The binder covers a patch of strands and neighbouring loops on thymidylate kinase from Photobacterium, a surface where exposed aromatic and aliphatic side chains lie among charged ones. The binder is an antibody Fv, made of one heavy and one light variable domain. All structures and binding outcomes described here come from computation, with no experimental measurement behind them.

Target sequence: MVLSECRQLMSQHSFVEARLVHDFLSAGWSIHFIDYEGNDVPLTDTYGIPCSFDSLKQAEDQVNQVGECPVRIDSLFRFAER

Starting binder: VH: EVQLEQSGAELMKPGASVKISCKATGYNLFFDNIEWIKQRPGHSLEWIGEIFFGIDLTYYNEKVKGKVTFTADASSNTAYMQLSSLTSEDSAVYYCARDYLGDSYWGQGTTLTVSS VL: DIELTQSPATLSVTPGDSVSLSCRASQSVGRLLHWYQQKSHESPRLLIKYARVLASGIPSRFSGSGSGTDFTLSINSVETEDFGVYFCQQNEDNTYTFGGGTKLDIK

Numbering runs sequentially along each chain shown. Binder residues are marked heavy or light, and unmarked residues belong to the target. At the start, heavy F31 lies against F24, F77 and F79, heavy F52 against I73 and D74, and heavy I55 against H22 and W29. The heavy CDR3 loop reaches R19 and D74, while the light chain covers V16, E17, I34, Y36, E37, P70 and R72. Each step modifies the template, meaning the best design so far.

## Step 1: Heavy CDR1 and light CDR1

The binder bearing heavy F31→Q and light L32→R is predicted to stick to the target less well than the template. Heavy F31 sits among three target phenylalanines, and light L32 rests against E17 and P70. The variant has no reliable pose, so its new contacts are unknown. Both substitutions replace a hydrophobic side chain with a polar one, a plausible cost, though their effects cannot be separated. The template stays.

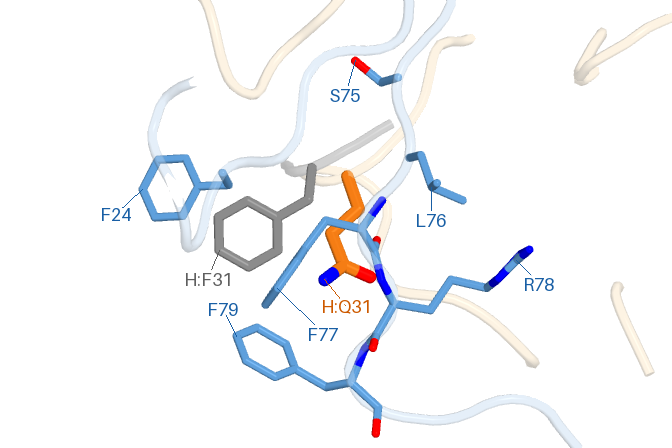
Heavy F31→Q laid onto the earlier pose near F24, F77 and F79, with the old side chain gray, the new one orange and target residues blue. Here and below, any dashes link polar atoms that lie close in one sampled model; some don't hold up in repeat predictions, and the text doesn't count them.

## Step 2: Heavy CDR1

After heavy F30→I, the modelled interface is about as stable as before. Neither side chain makes steady contact with the target, which probably explains the indifference. Elsewhere, heavy L101 picks up H32, and heavy R98 is no longer close to the like-charged R78, with no net benefit. The substitution is not kept.

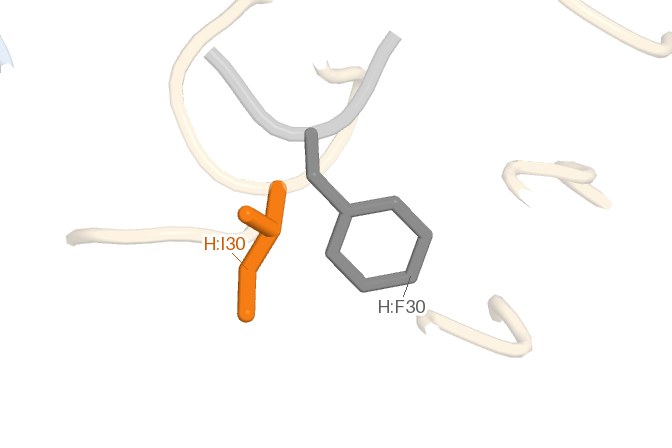
Heavy F30→I, with no target residue close enough to be drawn.

## Step 3: Heavy CDR1 and light CDR3

For the variant with heavy D32→S and light N91→S, predicted affinity rises. Both positions are peripheral. Heavy D32 grazes S75, and its replacement grazes S75 and F77. Light N91 brushes R19 and R72, and its replacement only R72.

The unfavourable pairing of heavy R98 with R78 disappears, but heavy D99 comes near the like-charged D74, and light Y96 loses its hydrogen bond to R72. Small, neutral serines may let the loops settle more easily, though these mixed changes do not clearly explain the gain. Both substitutions enter the template.

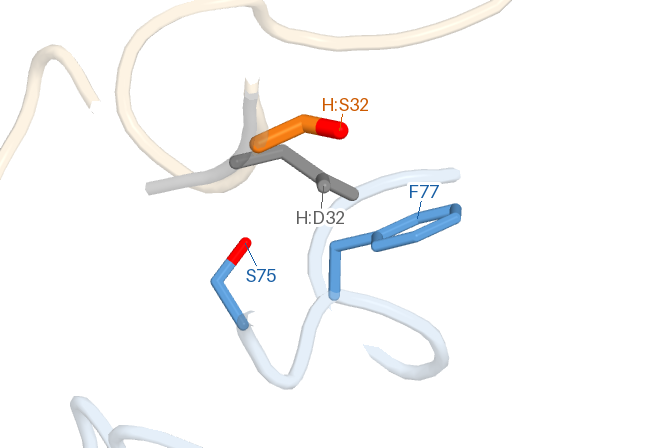
Heavy D32→S beside target S75 and F77.

## Step 4: Heavy CDR3

Heavy G102→Q seems to help binding in the prediction. The glycine only skims R19, whereas glutamine is long enough to hydrogen bond to the backbone of G38. Heavy D99 loses both its salt bridge to R19 and its unfavourable approach to D74, and heavy L101 loses a backbone hydrogen bond to D74. The new anchor and the relief of repulsion apparently outweigh those lost bonds. Heavy Q102 is carried forward.

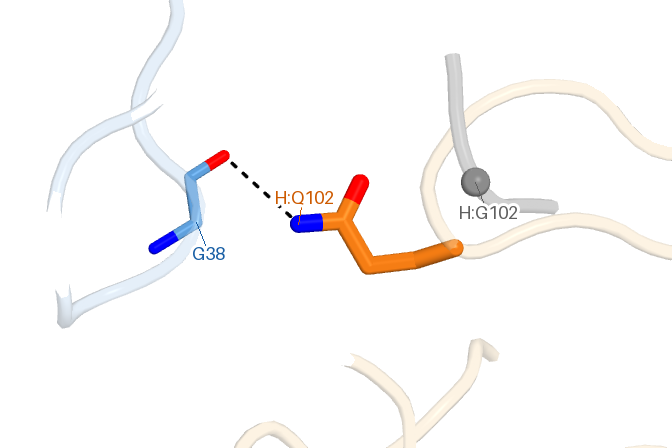
Heavy G102→Q and target G38, with the old binder laid onto the new pose.

## Step 5: Heavy CDR1 and light CDR1

Between the template and the variant with heavy F31→A and light L32→V, the template is by far the better predicted binder. Heavy F31 contacts F24 in this template, and alanine touches F24 and F77, but with much less surface to offer. Light L32 spans V16, E17 and P70, while the shorter valine reaches only P70.

Heavy F30, by now against F24, loses that contact, and light V53 leaves E37. Heavy D99 regains its salt bridge to R19 without rescuing the design. Both replacements are hydrophobic, so size probably matters at one or both positions. Neither is kept.

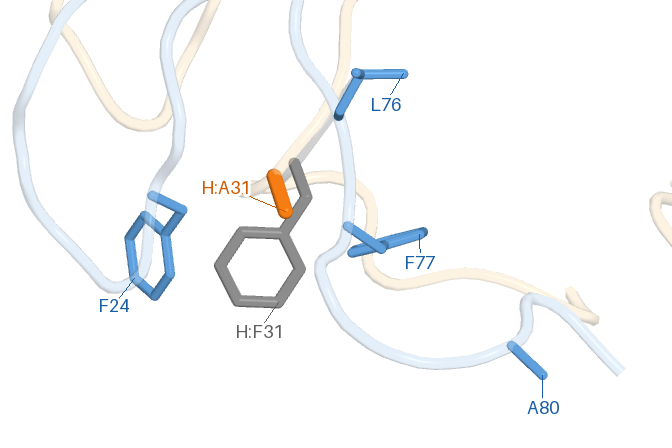
Heavy F31→A near target F24, L76, F77 and A80.

## Step 6: Heavy CDR2

The binder bearing heavy G54→L is expected to hold the target less tightly than the template. Leucine makes full contact with F24, which glycine only grazes, but heavy F30 and heavy I55 both lose their contacts with that ring. The added bulk seems to displace neighbours that already serve F24, and the loop may also need glycine's backbone freedom. The glycine stays.

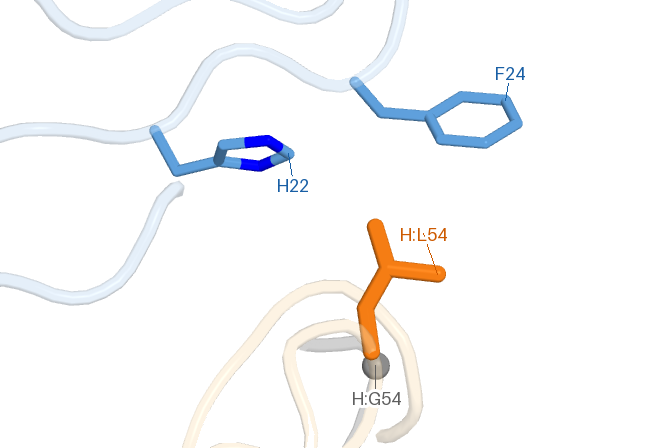
Heavy G54→L beside target H22 and F24.

## Step 7: Heavy CDR3

After heavy Y100→E, the computed interface is plausibly more stable. Tyrosine lies against F77, while glutamate has no steady partner on the target. The gains appear elsewhere: heavy F31 takes up F77, and heavy L101 reaches I34. The benefit therefore probably comes from removing a bulky ring and letting other hydrophobic side chains fit more closely. Heavy E100 joins the template.

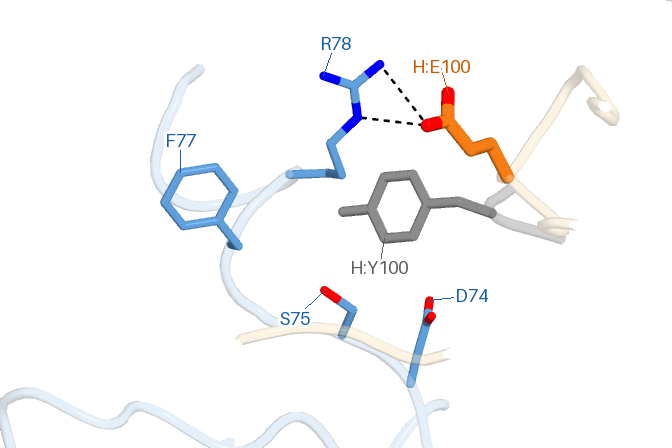
Heavy Y100→E with target D74, S75, F77 and R78.

## Step 8: Heavy CDR2, heavy CDR3 and light CDR1

With heavy F52→L, heavy D99→T and light L32→K, predicted affinity falls sharply. In the template, heavy F52 covers I73, heavy D99 has no steady contact, and light L32 spans V16, E17 and P70. The variant cannot be placed with confidence. Lysine might seem a natural partner for E17, but it also brings a charge to the nonpolar V16 and P70. Any of the three substitutions could contribute, and none is kept.

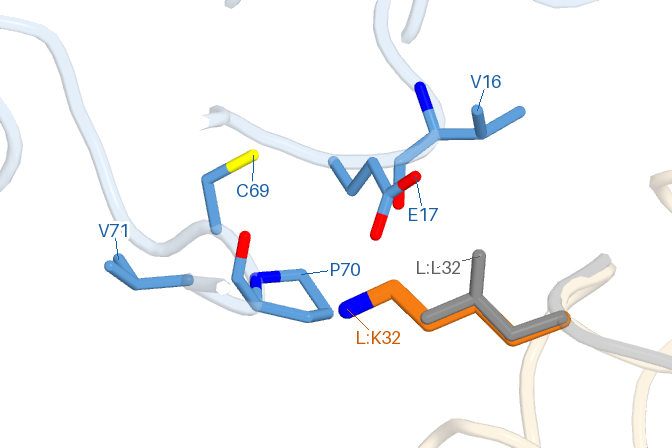
Light L32→K laid onto the earlier pose near target V16, E17 and P70.

## Step 9: Heavy CDR3 and light CDR1

Heavy L101→V with light L32→Y seems to hurt predicted binding severely. Heavy L101 rests on R19 and I34, and light L32 on its usual three partners, but the variant yields no dependable pose. Valine shortens one contact residue, while tyrosine may be too large for the other's site. This step alone cannot tell which matters, and the template is unchanged.

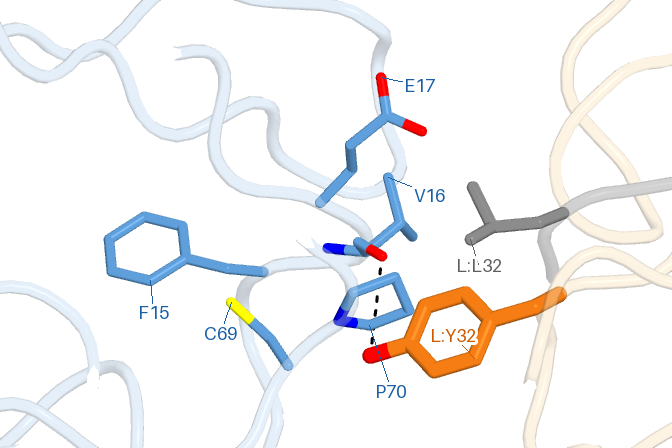
Light L32→Y near target F15, V16, E17 and P70.

## Step 10: Heavy CDR1

Of the template and the variant with heavy F31→A and heavy N33→S, the template is the better predicted binder. Heavy F31 touches F24 and F77, but alanine keeps only F24. The faint contact of heavy N33 with S75 disappears with serine.

Heavy Y27 moves onto F77 and light V53 onto G38, while heavy F30 loses F24, heavy L101 loses R19 and light L32 loses V16. This is another setback involving heavy F31, now without a light-chain substitution, which suggests its ring matters, although it is never changed alone. Both substitutions are dropped.

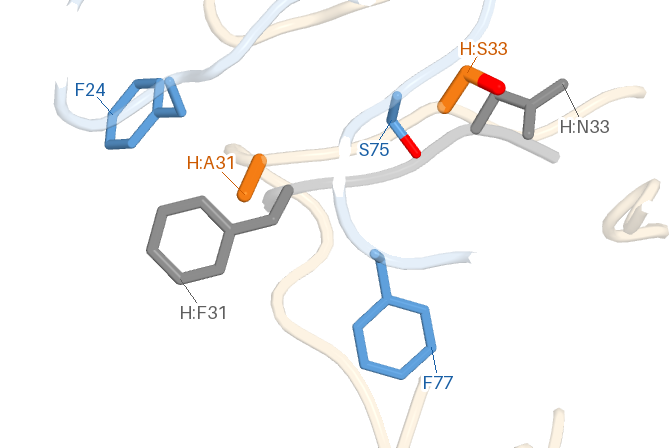
Heavy F31→A and heavy N33→S near target F24, S75 and F77.

## Step 11: Heavy CDR1 and CDR3

The binder bearing heavy N28→H, heavy F30→W and heavy R98→F is predicted to stick less well than the template. Heavy position 28 has no steady contact before or after. Heavy F30 sits against F24, which the larger tryptophan only brushes. Heavy R98 skims S75, while phenylalanine presses against it, and heavy F31 gains a backbone hydrogen bond to L76.

Covering a small polar serine with a ring may be poor compensation for a weakened aromatic contact, but the three effects are entangled. The template stays.

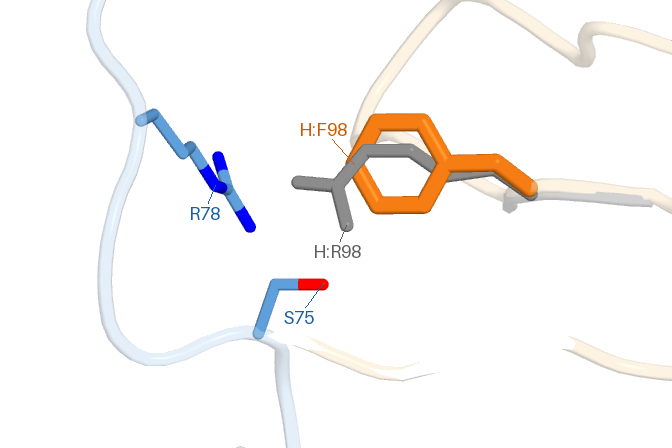
Heavy R98→F beside target S75 and R78.

## Step 12: All three heavy CDRs

After heavy N28→L, heavy I55→P and heavy L101→V, the modelled interface is plausibly more stable. Direct contacts hardly change: heavy L28 stays off the target, heavy P55 keeps H22 and W29, and heavy V101 keeps R19 and I34. Elsewhere, heavy V2 and heavy Y27 gain F79, and heavy F31 gains L25.

The compact side chains, perhaps aided by proline's rigidity, may seat the heavy chain more snugly, though none can take individual credit. Since heavy V101 is tolerated here, light L32→Y becomes the likelier cause of the loss in step 9. All three substitutions enter the template.

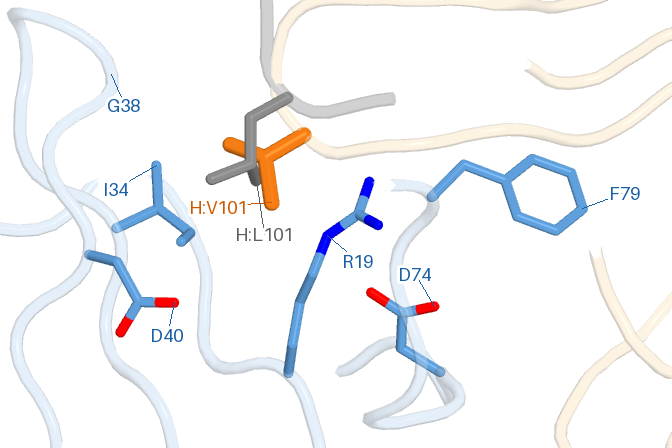
Heavy L101→V among target R19, I34, G38 and D74.

## Step 13: Heavy CDR2, light CDR1 and light CDR3

For the variant with heavy L57→P, light L32→T and light Y96→S, predicted affinity drops steeply. In the template, heavy L57 lies on W29, light L32 on V16, E17 and P70, and light Y96 on R72. No trustworthy pose emerges for the variant. All three replacements are smaller, so lost surface contact is a reasonable explanation, and proline may also distort its loop. None is kept.

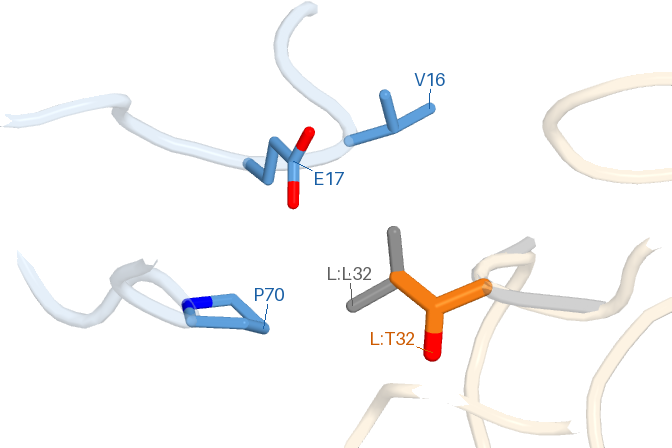
Light L32→T laid onto the earlier pose near target V16, E17 and P70.

## Step 14: Heavy CDR3 and light CDR1

Heavy D99→T, heavy Q102→G and light R31→E together seem to do great harm to predicted binding. In this template, heavy D99 forms salt bridges with R19 and R72, heavy Q102 lies against G38 and bonds to its backbone, and light R31 rests on V16 and Y36.

The variant's pose is unresolved. Still, threonine cannot form salt bridges, glycine reverses the helpful substitution of step 4, and glutamate adds negative charge to a loop facing E17. Each is a plausible cost, and the template stays.

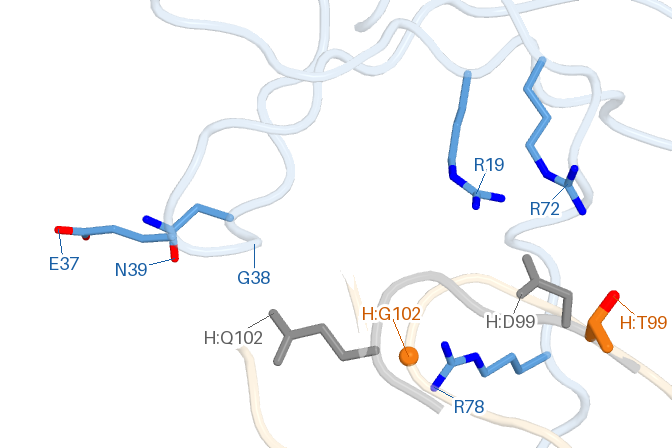
Heavy D99→T and heavy Q102→G near target R19, G38 and R72.

## Step 15: Heavy CDR2

Of the template and the heavy F52→L variant, the template is much the better predicted binder. Leucine keeps phenylalanine's contacts with I73 and D74 and even adds S75. However, heavy V2 loses F79, heavy F31 loses L25, and heavy R98 loses a hydrogen bond to the backbone of F77.

The flat ring seems to set the heavy chain's position in a way that a branched side chain cannot. This substitution alone is costly, so it may also account for much of the loss in step 8. Heavy F52 stays.

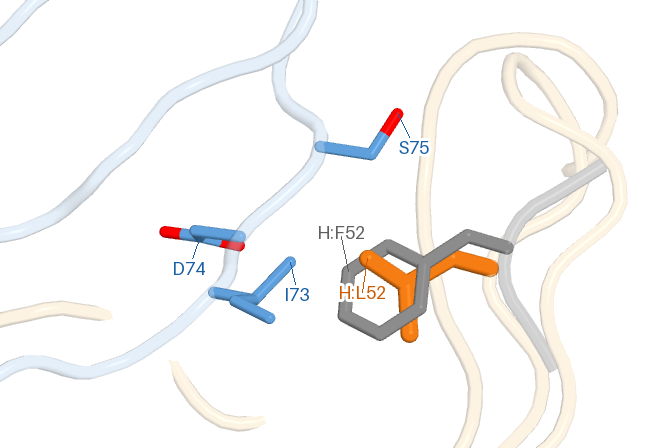
Heavy F52→L beside target I73, D74 and S75.

## The resulting design

The best design is the template from step 12, which is predicted to bind far better than the start and has a confidently modelled interface. It carries heavy N28→L, heavy D32→S, heavy I55→P, heavy Y100→E, heavy L101→V, heavy G102→Q and light N91→S.

Final binder: VH: EVQLEQSGAELMKPGASVKISCKATGYLLFFSNIEWIKQRPGHSLEWIGEIFFGPDLTYYNEKVKGKVTFTADASSNTAYMQLSSLTSEDSAVYYCARDEVQDSYWGQGTTLTVSS VL: DIELTQSPATLSVTPGDSVSLSCRASQSVGRLLHWYQQKSHESPRLLIKYARVLASGIPSRFSGSGSGTDFTLSINSVETEDFGVYFCQQSEDNTYTFGGGTKLDIK

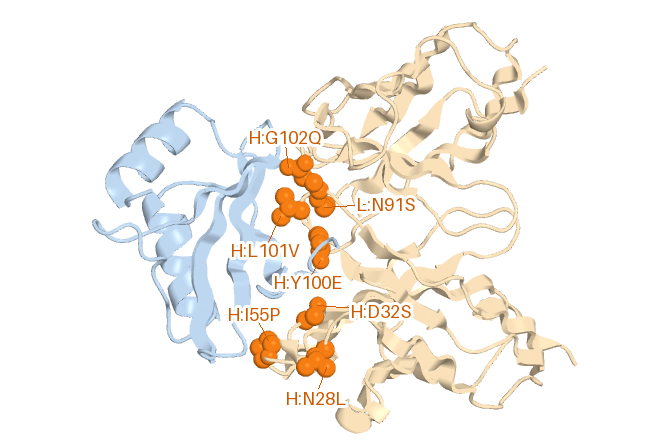
The final complex, with the target pale blue, the binder pale orange and side chains that differ from the start as orange spheres.

## What the target wants

The predictions favour aromatic cover for the loop residues F24, L25, F77 and F79, supplied by heavy Y27, heavy F30 and heavy F31. They also favour phenylalanine at heavy 52 over I73 and D74, the requirement most clearly shown by a single substitution. Modest hydrophobic side chains suffice at heavy 55 and heavy 57 around H22 and W29, and at heavy 101 against R19 and I34.

Leucine looks best at light 32, across V16, E17 and P70. Every variant with a charged, smaller or aromatic replacement fares worse, although each also carries other substitutions.

Among polar contacts, the predictions favour glutamine at heavy 102 for the backbone of G38. The final model also pairs heavy D99 with R19 and R72, and heavy E35 with R72, while light Y50 hydrogen bonds to E17 and R19. The last two binder residues are never varied, so their importance is untested.

The predictions argue against leucine at heavy 54 and a return to tyrosine at heavy 100, where bulk seems to displace useful neighbours. On this surface, a substitution is best judged by its effect on the whole interface, since a side chain can gain a contact while the design loses predicted affinity.